# Fitting a helical minibinder to a DUF1801 protein

How does a binder cover a surface that is both aromatic and charged? This site on a DUF1801 domain-containing protein from Actinomycetes mixes tyrosines and tryptophans with arginines and exposed backbone. A partner has to fit against the rings while compensating any polar groups it pulls away from water.

The target sequence is: MDAHEYVAAVPETHRALFERVDRLLREGRDDLETDLSYGILRYRRPGPARARRPALYLGVWEHGVSLYGWSADRDGGFGERHPDLLGGRGTLKLTQARAGEVPDEDLRALFAAALDGPQG

The starting 80-residue minibinder is: KKLKKKKKEEEEEEELEFLLDIIDDMLEDYFENGNFPDMVSALKEMLKELKELGLFESAEEIESVVKGFWKKWFERLKKQ

Here is the predicted structure of the unmutated complex.
Amino acid sequence: MDAHEYVAAVPETHRALFERVDRLLREGRDDLETDLSYGILRYRRPGPARARRPALYLGVWEHGVSLYGWSADRDGGFGERHPDLLGGRGTLKLTQARAGEVPDEDLRALFAAALDGPQG
Amino acid sequence: KKLKKKKKEEEEEEELEFLLDIIDDMLEDYFENGNFPDMVSALKEMLKELKELGLFESAEEIESVVKGFWKKWFERLKKQ
């Protein structure tokens, strides 16, 4: 399975939620690379193949989507604004029922902190 | 010029711990979703990738981490 096949297999019940998160991840990052890692999607900025690079992981589950790989120390304030959506250390858990509680700008801030490095 | 071997080892250990935390969170979602064959596959891929990144000092260290992860998740499966 590759990333395209994973995206094609996203259930209709989670399609809109997945597409919202995917769109916000790619917004302003036309060069963002996407592949399959650990059986789920991995989003990374371009870089050397052997170098460790900032990455976010997005998994589609029965509950909705989960986003992994970010640090509570550099989250653009996300964890303080949405503490009840965290499923673990640096894991965001979004359900269809709760996705409307999160403004797009809060996701943008999280993604910038995780993928773009320090806010300059 | 001298290498700061101890500082490099500390940075690699912190990176390894961060990566293991991410994967532990993913395995939790696999477990809650009941997709155990894919969970096993994801864990195997993780350990292969960590080995390829060279974050472990020895094969014994890799084996110890692998054994710890398998023991943790099998004990949880037995309680189901």

All structures and binding effects here are computed predictions, not measurements. Each variant mutates the best binder so far, called the working design. Residues belong to the binder unless labelled as the target's.

## 1. N33D

N33, on helix 1, rests against target W61 and hydrogen-bonds to the backbone of target E62. With N33D included, the binder is predicted to outbind the starting design.

Aspartate keeps both contacts. It may accept the backbone hydrogen bond more strongly, outweighing the nearby negative charge of target E62. N33D is carried forward.

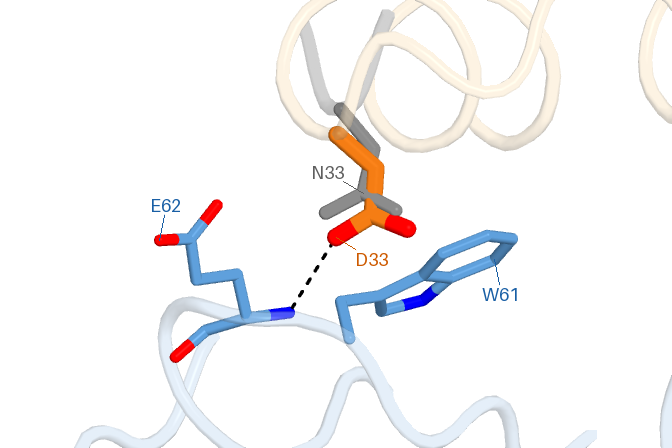
N33D beside target W61 and E62, with the old side chain gray, the new one orange and target residues blue. Only one of the repeated predictions is pictured each time, with dashes for its possible hydrogen bonds; a bond that most other predictions lack is treated as absent in the text.

## 2. M26I/D29Q

On helix 1, M26 touches target Y38, I40, Y57 and Y68. D29 meets target W61, hydrogen-bonds to target S66 and Y68, and pairs with target K93. Here's what M26I/D29Q does: it raises predicted affinity.

I26 trades target Y57 for W61, while Q29 gives up the polar bonds and lies against target W61 and H63. Less charge beside the rings may help, though neither mutation is isolated. Both stay.

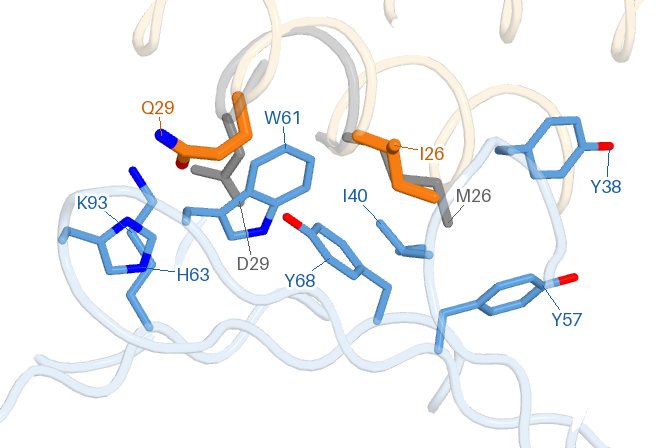
M26I/D29Q among target Y38, I40, Y57, W61, H63, Y68 and K93.

## 3. F18H

F18, on helix 1, leans on target loop residues G69 and W70. Try F18H, and modelled binding holds steady.

Histidine hydrogen-bonds to the backbone of target G69, perhaps offsetting the lost packing. The working design keeps F18.

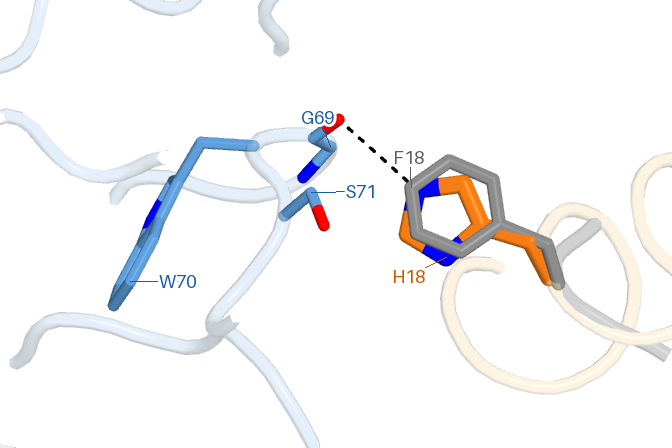
F18H near target G69, W70 and S71.

## 4. I22M

I22, on helix 1, sits against target Y57 and G69. With I22M, the binder is expected to track the working design closely.

Methionine also reaches target Y38 and Y68, but immobilizing its flexible chain may cancel the benefit. I22 stays.

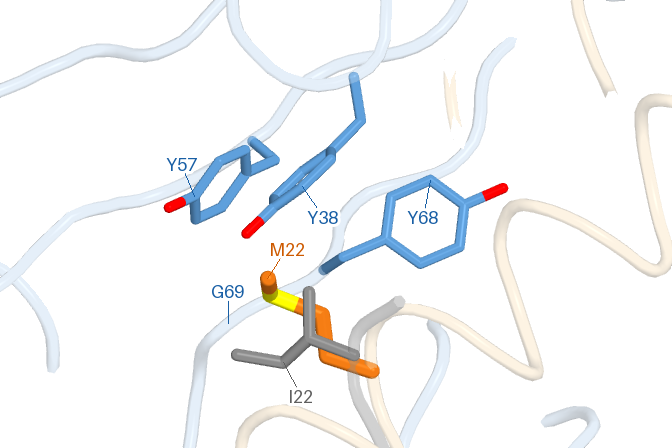
I22M with target Y38, Y57, Y68 and G69.

## 5. E17Q

E17, on helix 1, only grazes target R89. Here's what E17Q does: it leaves predicted affinity about the same.

Glutamine finds no lasting contact, suggesting that this position is peripheral. The mutation is not kept.

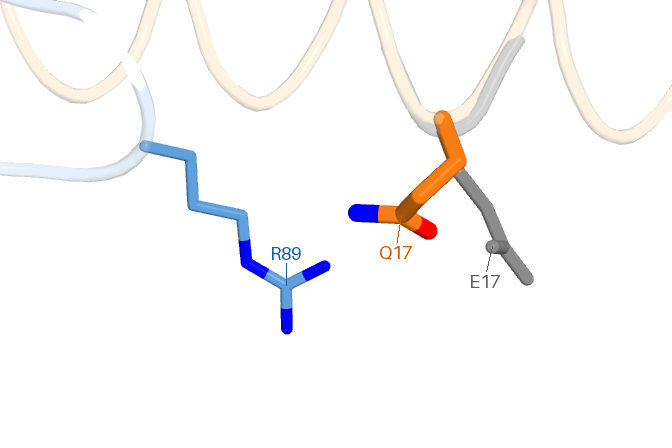
E17Q and target R89.

## 6. M46F/L53Y

On helix 2, M46 brushes target Y38, and L53 skims target R52. Try M46F/L53Y, and computed binding hardly moves.

F46 settles against target Y38, while Y53 remains marginal. The added ring contact apparently brings little net benefit, and neither mutation is adopted.

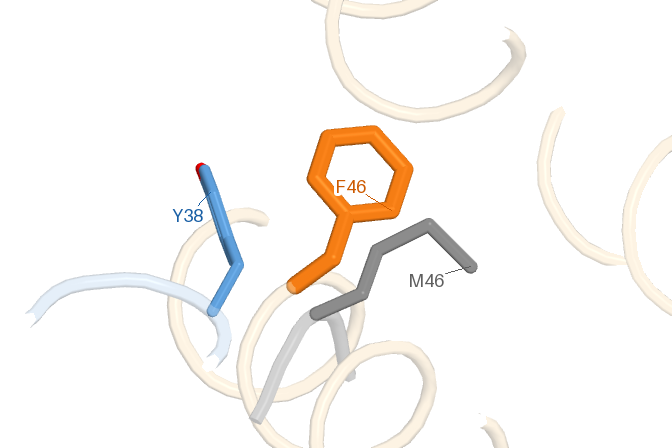
M46F beside target Y38.

## 7. L53Y/L55Y

L53 and the nearby loop residue L55 scarcely reach target R52. With L53Y/L55Y, the binder is predicted to roughly match the working design.

Y53 lies against target R50, and Y55 against target R52. Rings can pair well with arginine, but these loop partners may be too mobile to reward it. Both leucines remain.

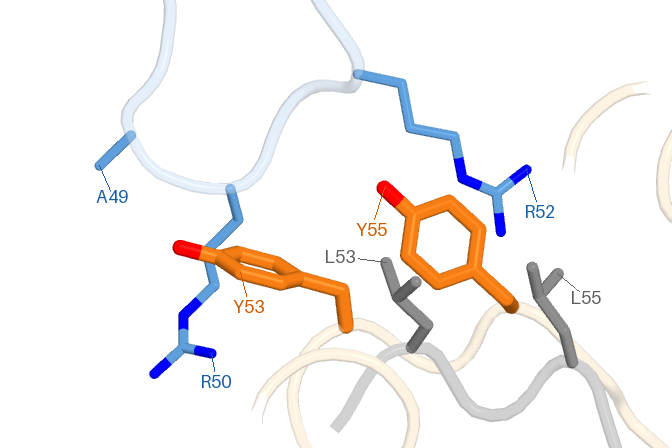
L53Y/L55Y with target A49, R50 and R52.

## 8. D21V/I26V/E45N

On helix 1, D21 forms a salt bridge with target R89, and I26 touches target Y38, I40, W61 and Y68. E45, on helix 2, meets target S37 and Y38, bonding to the latter's backbone. Here's what the trio does: it raises predicted affinity.

V21 still touches target R89, V26 lets go of target Y38, and N45 disengages. Elsewhere, I22 gains target Y68, M46 gains target Y38, and Y30 bonds to the backbone of target G39, although E49 loses a hydrogen bond to target Y38. Smaller side chains may let the helices seat better. All three join the working design, their separate effects unknown.

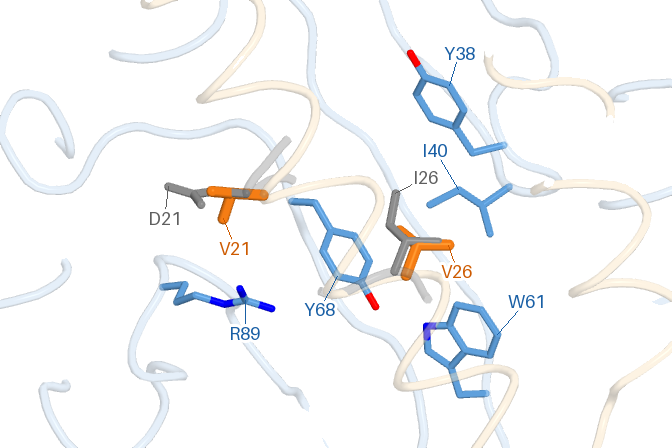
I26V and D21V with target Y38, I40, W61, Y68 and R89.

## 9. I22M

I22 now contacts target Y57, Y68 and G69. Try I22M in this setting, and modelled binding stays level.

Methionine adds target Y38 just as M46 loses it, which looks like an even exchange. I22 is retained.

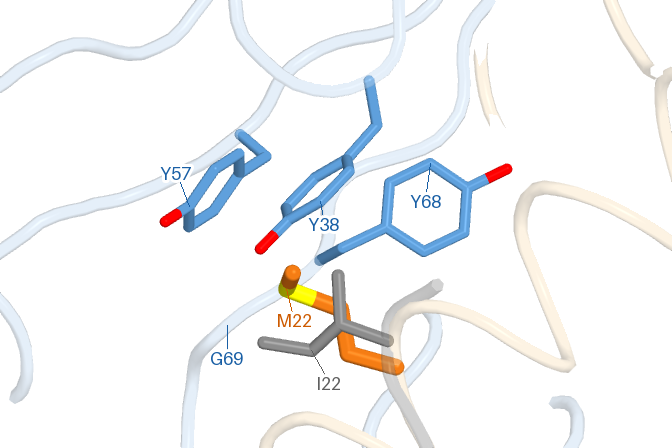
I22M among target Y38, Y57, Y68 and G69.

## 10. F18H/L19D/R76K

F18 touches target G69, its neighbor L19 grazes target Y57, and R76 on helix 3 has no stable target contact. With F18H/L19D/R76K, the binder is predicted to underperform the working design.

H18 keeps its partner and K76 finds none. D19 hydrogen-bonds to target Y38 and pairs with target R52, but Y30 and A42 lose contacts with target Y38. Those losses, and the cost of dehydrating aspartate, may outweigh the new bonds. The set is dropped.

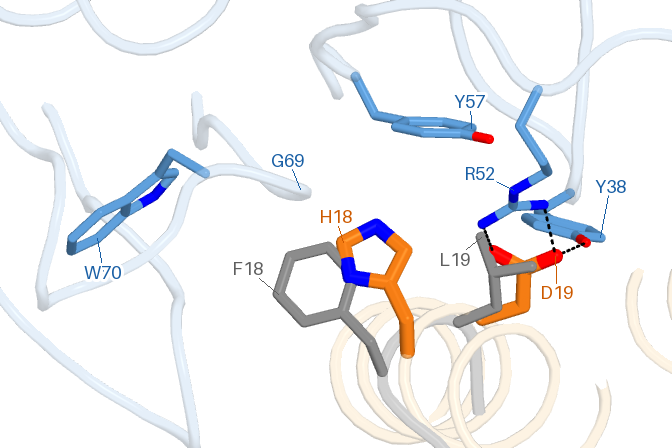
F18H and L19D with target Y38, R52, Y57, G69 and W70.

## 11. F18Y/L19R/G54I

F18 and L19 again start beside target G69 and Y57, while loop residue G54 just reaches target R50. Here's what F18Y/L19R/G54I does: it lowers predicted affinity.

Y18 bonds to the backbone of target G69, and I54 has no steady partner. R19 bonds to target Y38 and Y57 but approaches positively charged target R42, while E49 loses contacts with target S37 and Y38. Repulsion plausibly contributes. None of these mutations is kept.

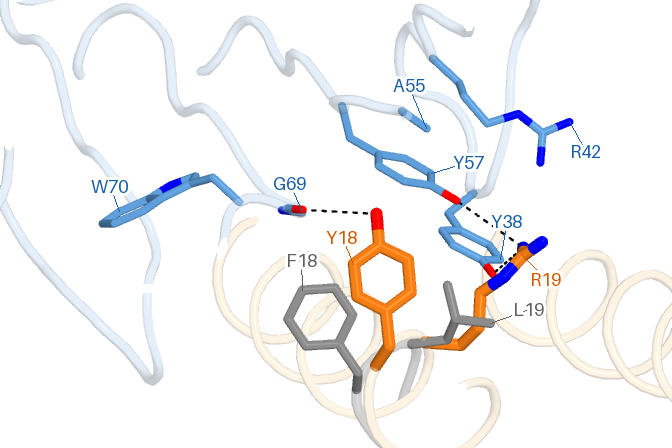
F18Y and L19R with target Y38, R42, Y57, G69 and W70.

## 12. M46F

M46 now rests on target Y38. Try M46F alone, and modelled binding drops.

F46 keeps that contact, and I22 and N45 also reach the tyrosine. However, E49 loses target S37 and its bond to the target Y38 backbone. Since F46 is tolerated alongside L53Y in variant 6, the rigid ring may fit less well in the rearranged interface. M46 stays.

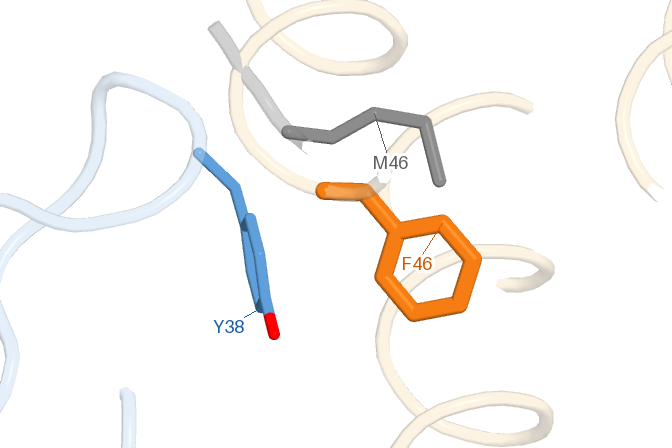
M46F and target Y38.

## 13. E12Y/I23E

On helix 1, E12 skims target R52, and I23 lies against target Y38. With E12Y/I23E, the binder is expected to bind less well than the working design.

Y12 makes no lasting contact. E23 still touches target Y38, but M46 and E49 no longer press against it. A carboxylate probably suits this ring less well than isoleucine does, although E12Y could contribute. Both are discarded.

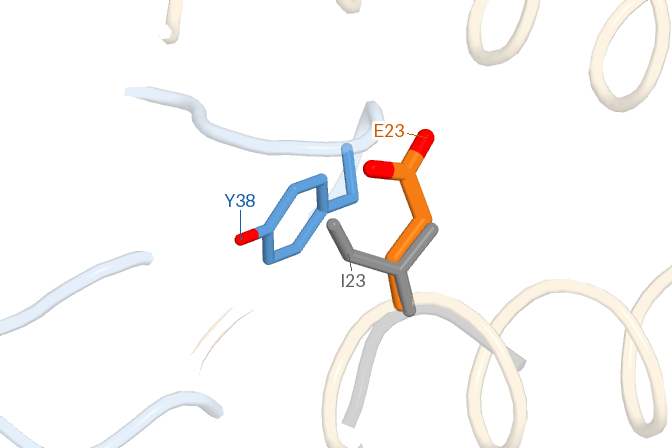
I23E beside target Y38.

## 14. E15G/D25E/D33W

Along helix 1, E15 forms a salt bridge with target R52, D25 touches target Y68 and bonds to target T91, and D33 holds target W61 and E62. Here's what E15G/D25E/D33W does: it lowers predicted affinity sharply.

G15 and W33 disengage, E25 swaps the hydrogen bond for a salt bridge with target R89, and Y30 loses its bonds to the target backbone. Releasing anchors along the helix probably unseats it, and glycine may also weaken the helix itself. The working design stands.

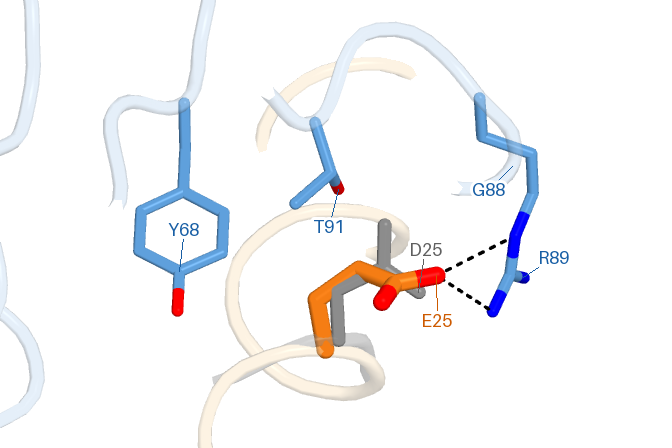
D25E with target Y68, G88, R89 and T91.

## 15. E15D

E15 both lies along target R52 and pairs with its charge. Try E15D, and computed binding falls.

Aspartate keeps both interactions, so the contacts don't explain the drop. Its shorter reach or lower helix propensity might. E15 remains.

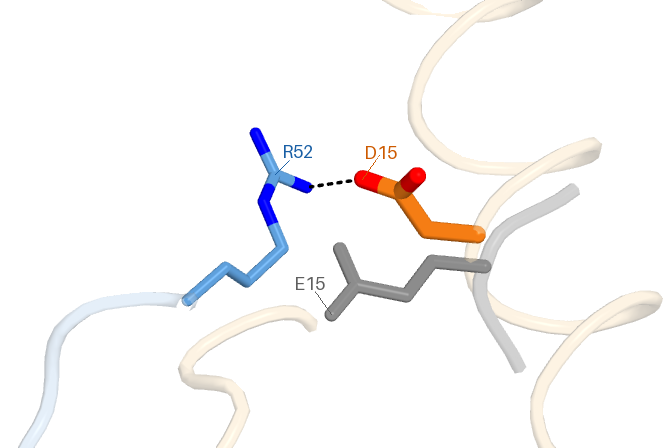
E15D beside target R52.

## 16. I22M/N45E

I22 touches target Y57, Y68 and G69, while N45 has no regular partner. With I22M/N45E, the binder is predicted to trail the working design.

M22 adds target Y38, and E45 regains target S37 and Y38, while E49 loses target S37. Because I22M alone is neutral, N45E or the combination seems responsible, perhaps because the glutamates compete for one patch. Neither mutation is retained.

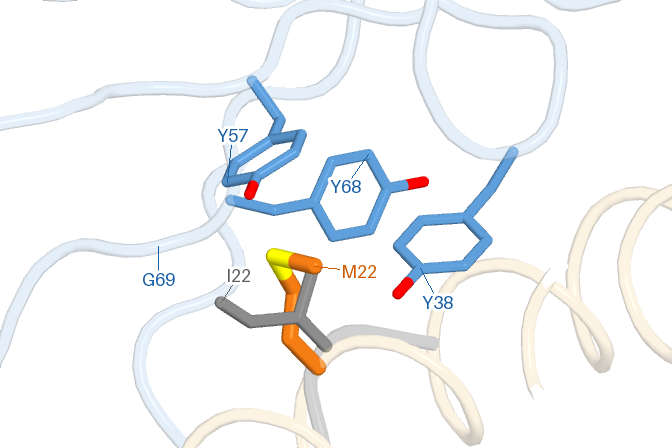
I22M near target Y38, Y57, Y68 and G69.

## 17. Y30F/E32W/G54Q

On helix 1, Y30 rests on target W61 and hydrogen-bonds to the backbone of target Y38 and G39. E32 and G54 only brush target K93 and R50, respectively. Here's what Y30F/E32W/G54Q does: it greatly lowers predicted affinity.

F30 touches target G39 and W61 but lacks the hydroxyl for those bonds, and E49 also loses its bond to the target backbone. W32 and Q54 find no partners. The missing hydroxyl is the likeliest cause, though it is not tested alone. All three are rejected.

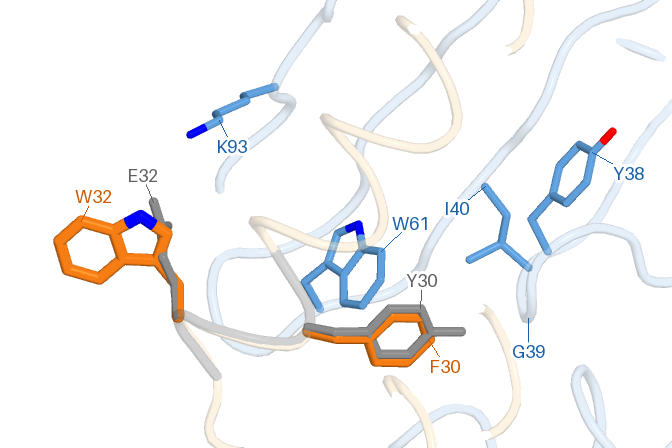
Y30F and E32W with target Y38, G39, I40, W61 and K93.

## What this target wants

The best design carries D21V/M26V/D29Q/N33D/E45N and is predicted to bind far better than the start, with a confidently modelled interface.

Its sequence is: KKLKKKKKEEEEEEELEFLLVIIDDVLEQYFEDGNFPDMVSALKNMLKELKELGLFESAEEIESVVKGFWKKWFERLKKQ

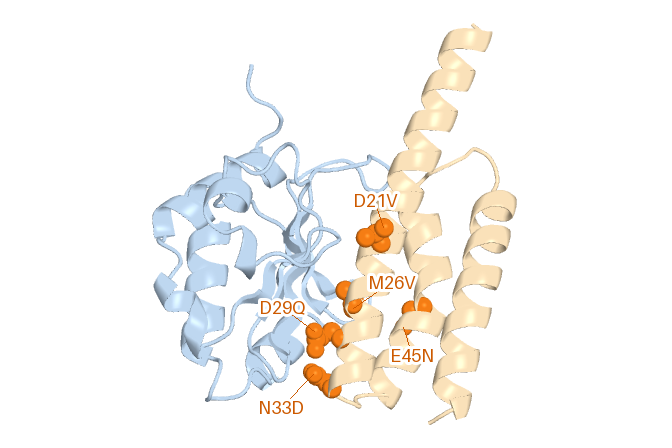
The final complex, with the target pale blue, the binder pale orange and side chains that differ from the start as orange spheres.

The predictions favor a first helix that lays compact hydrophobic side chains at 22, 23 and 26 across target Y38, I40, Y57, W61 and Y68, flanked by uncharged V21 and Q29. Polar anchors line this strip: glutamate at 15 for target R52, aspartate at 25 for target T91, tyrosine at 30 for the backbone of target Y38 and G39, and aspartate at 33 for the backbone of target E62.

On helix 2, they favor small A42 and flexible M46 against target Y38, with a neutral residue at 45 that appears to leave target S37 to E49.

Extra bulk at 22, 53 or 55 brings no predicted gain. The predictions discourage shortening E15, placing phenylalanine at 46 in the final interface, and combinations that put charge at 19 or 23. Above all, they favor preserving the polar anchors, since both of the steepest declines come with the loss of Y30's hydrogen bonds to the target backbone.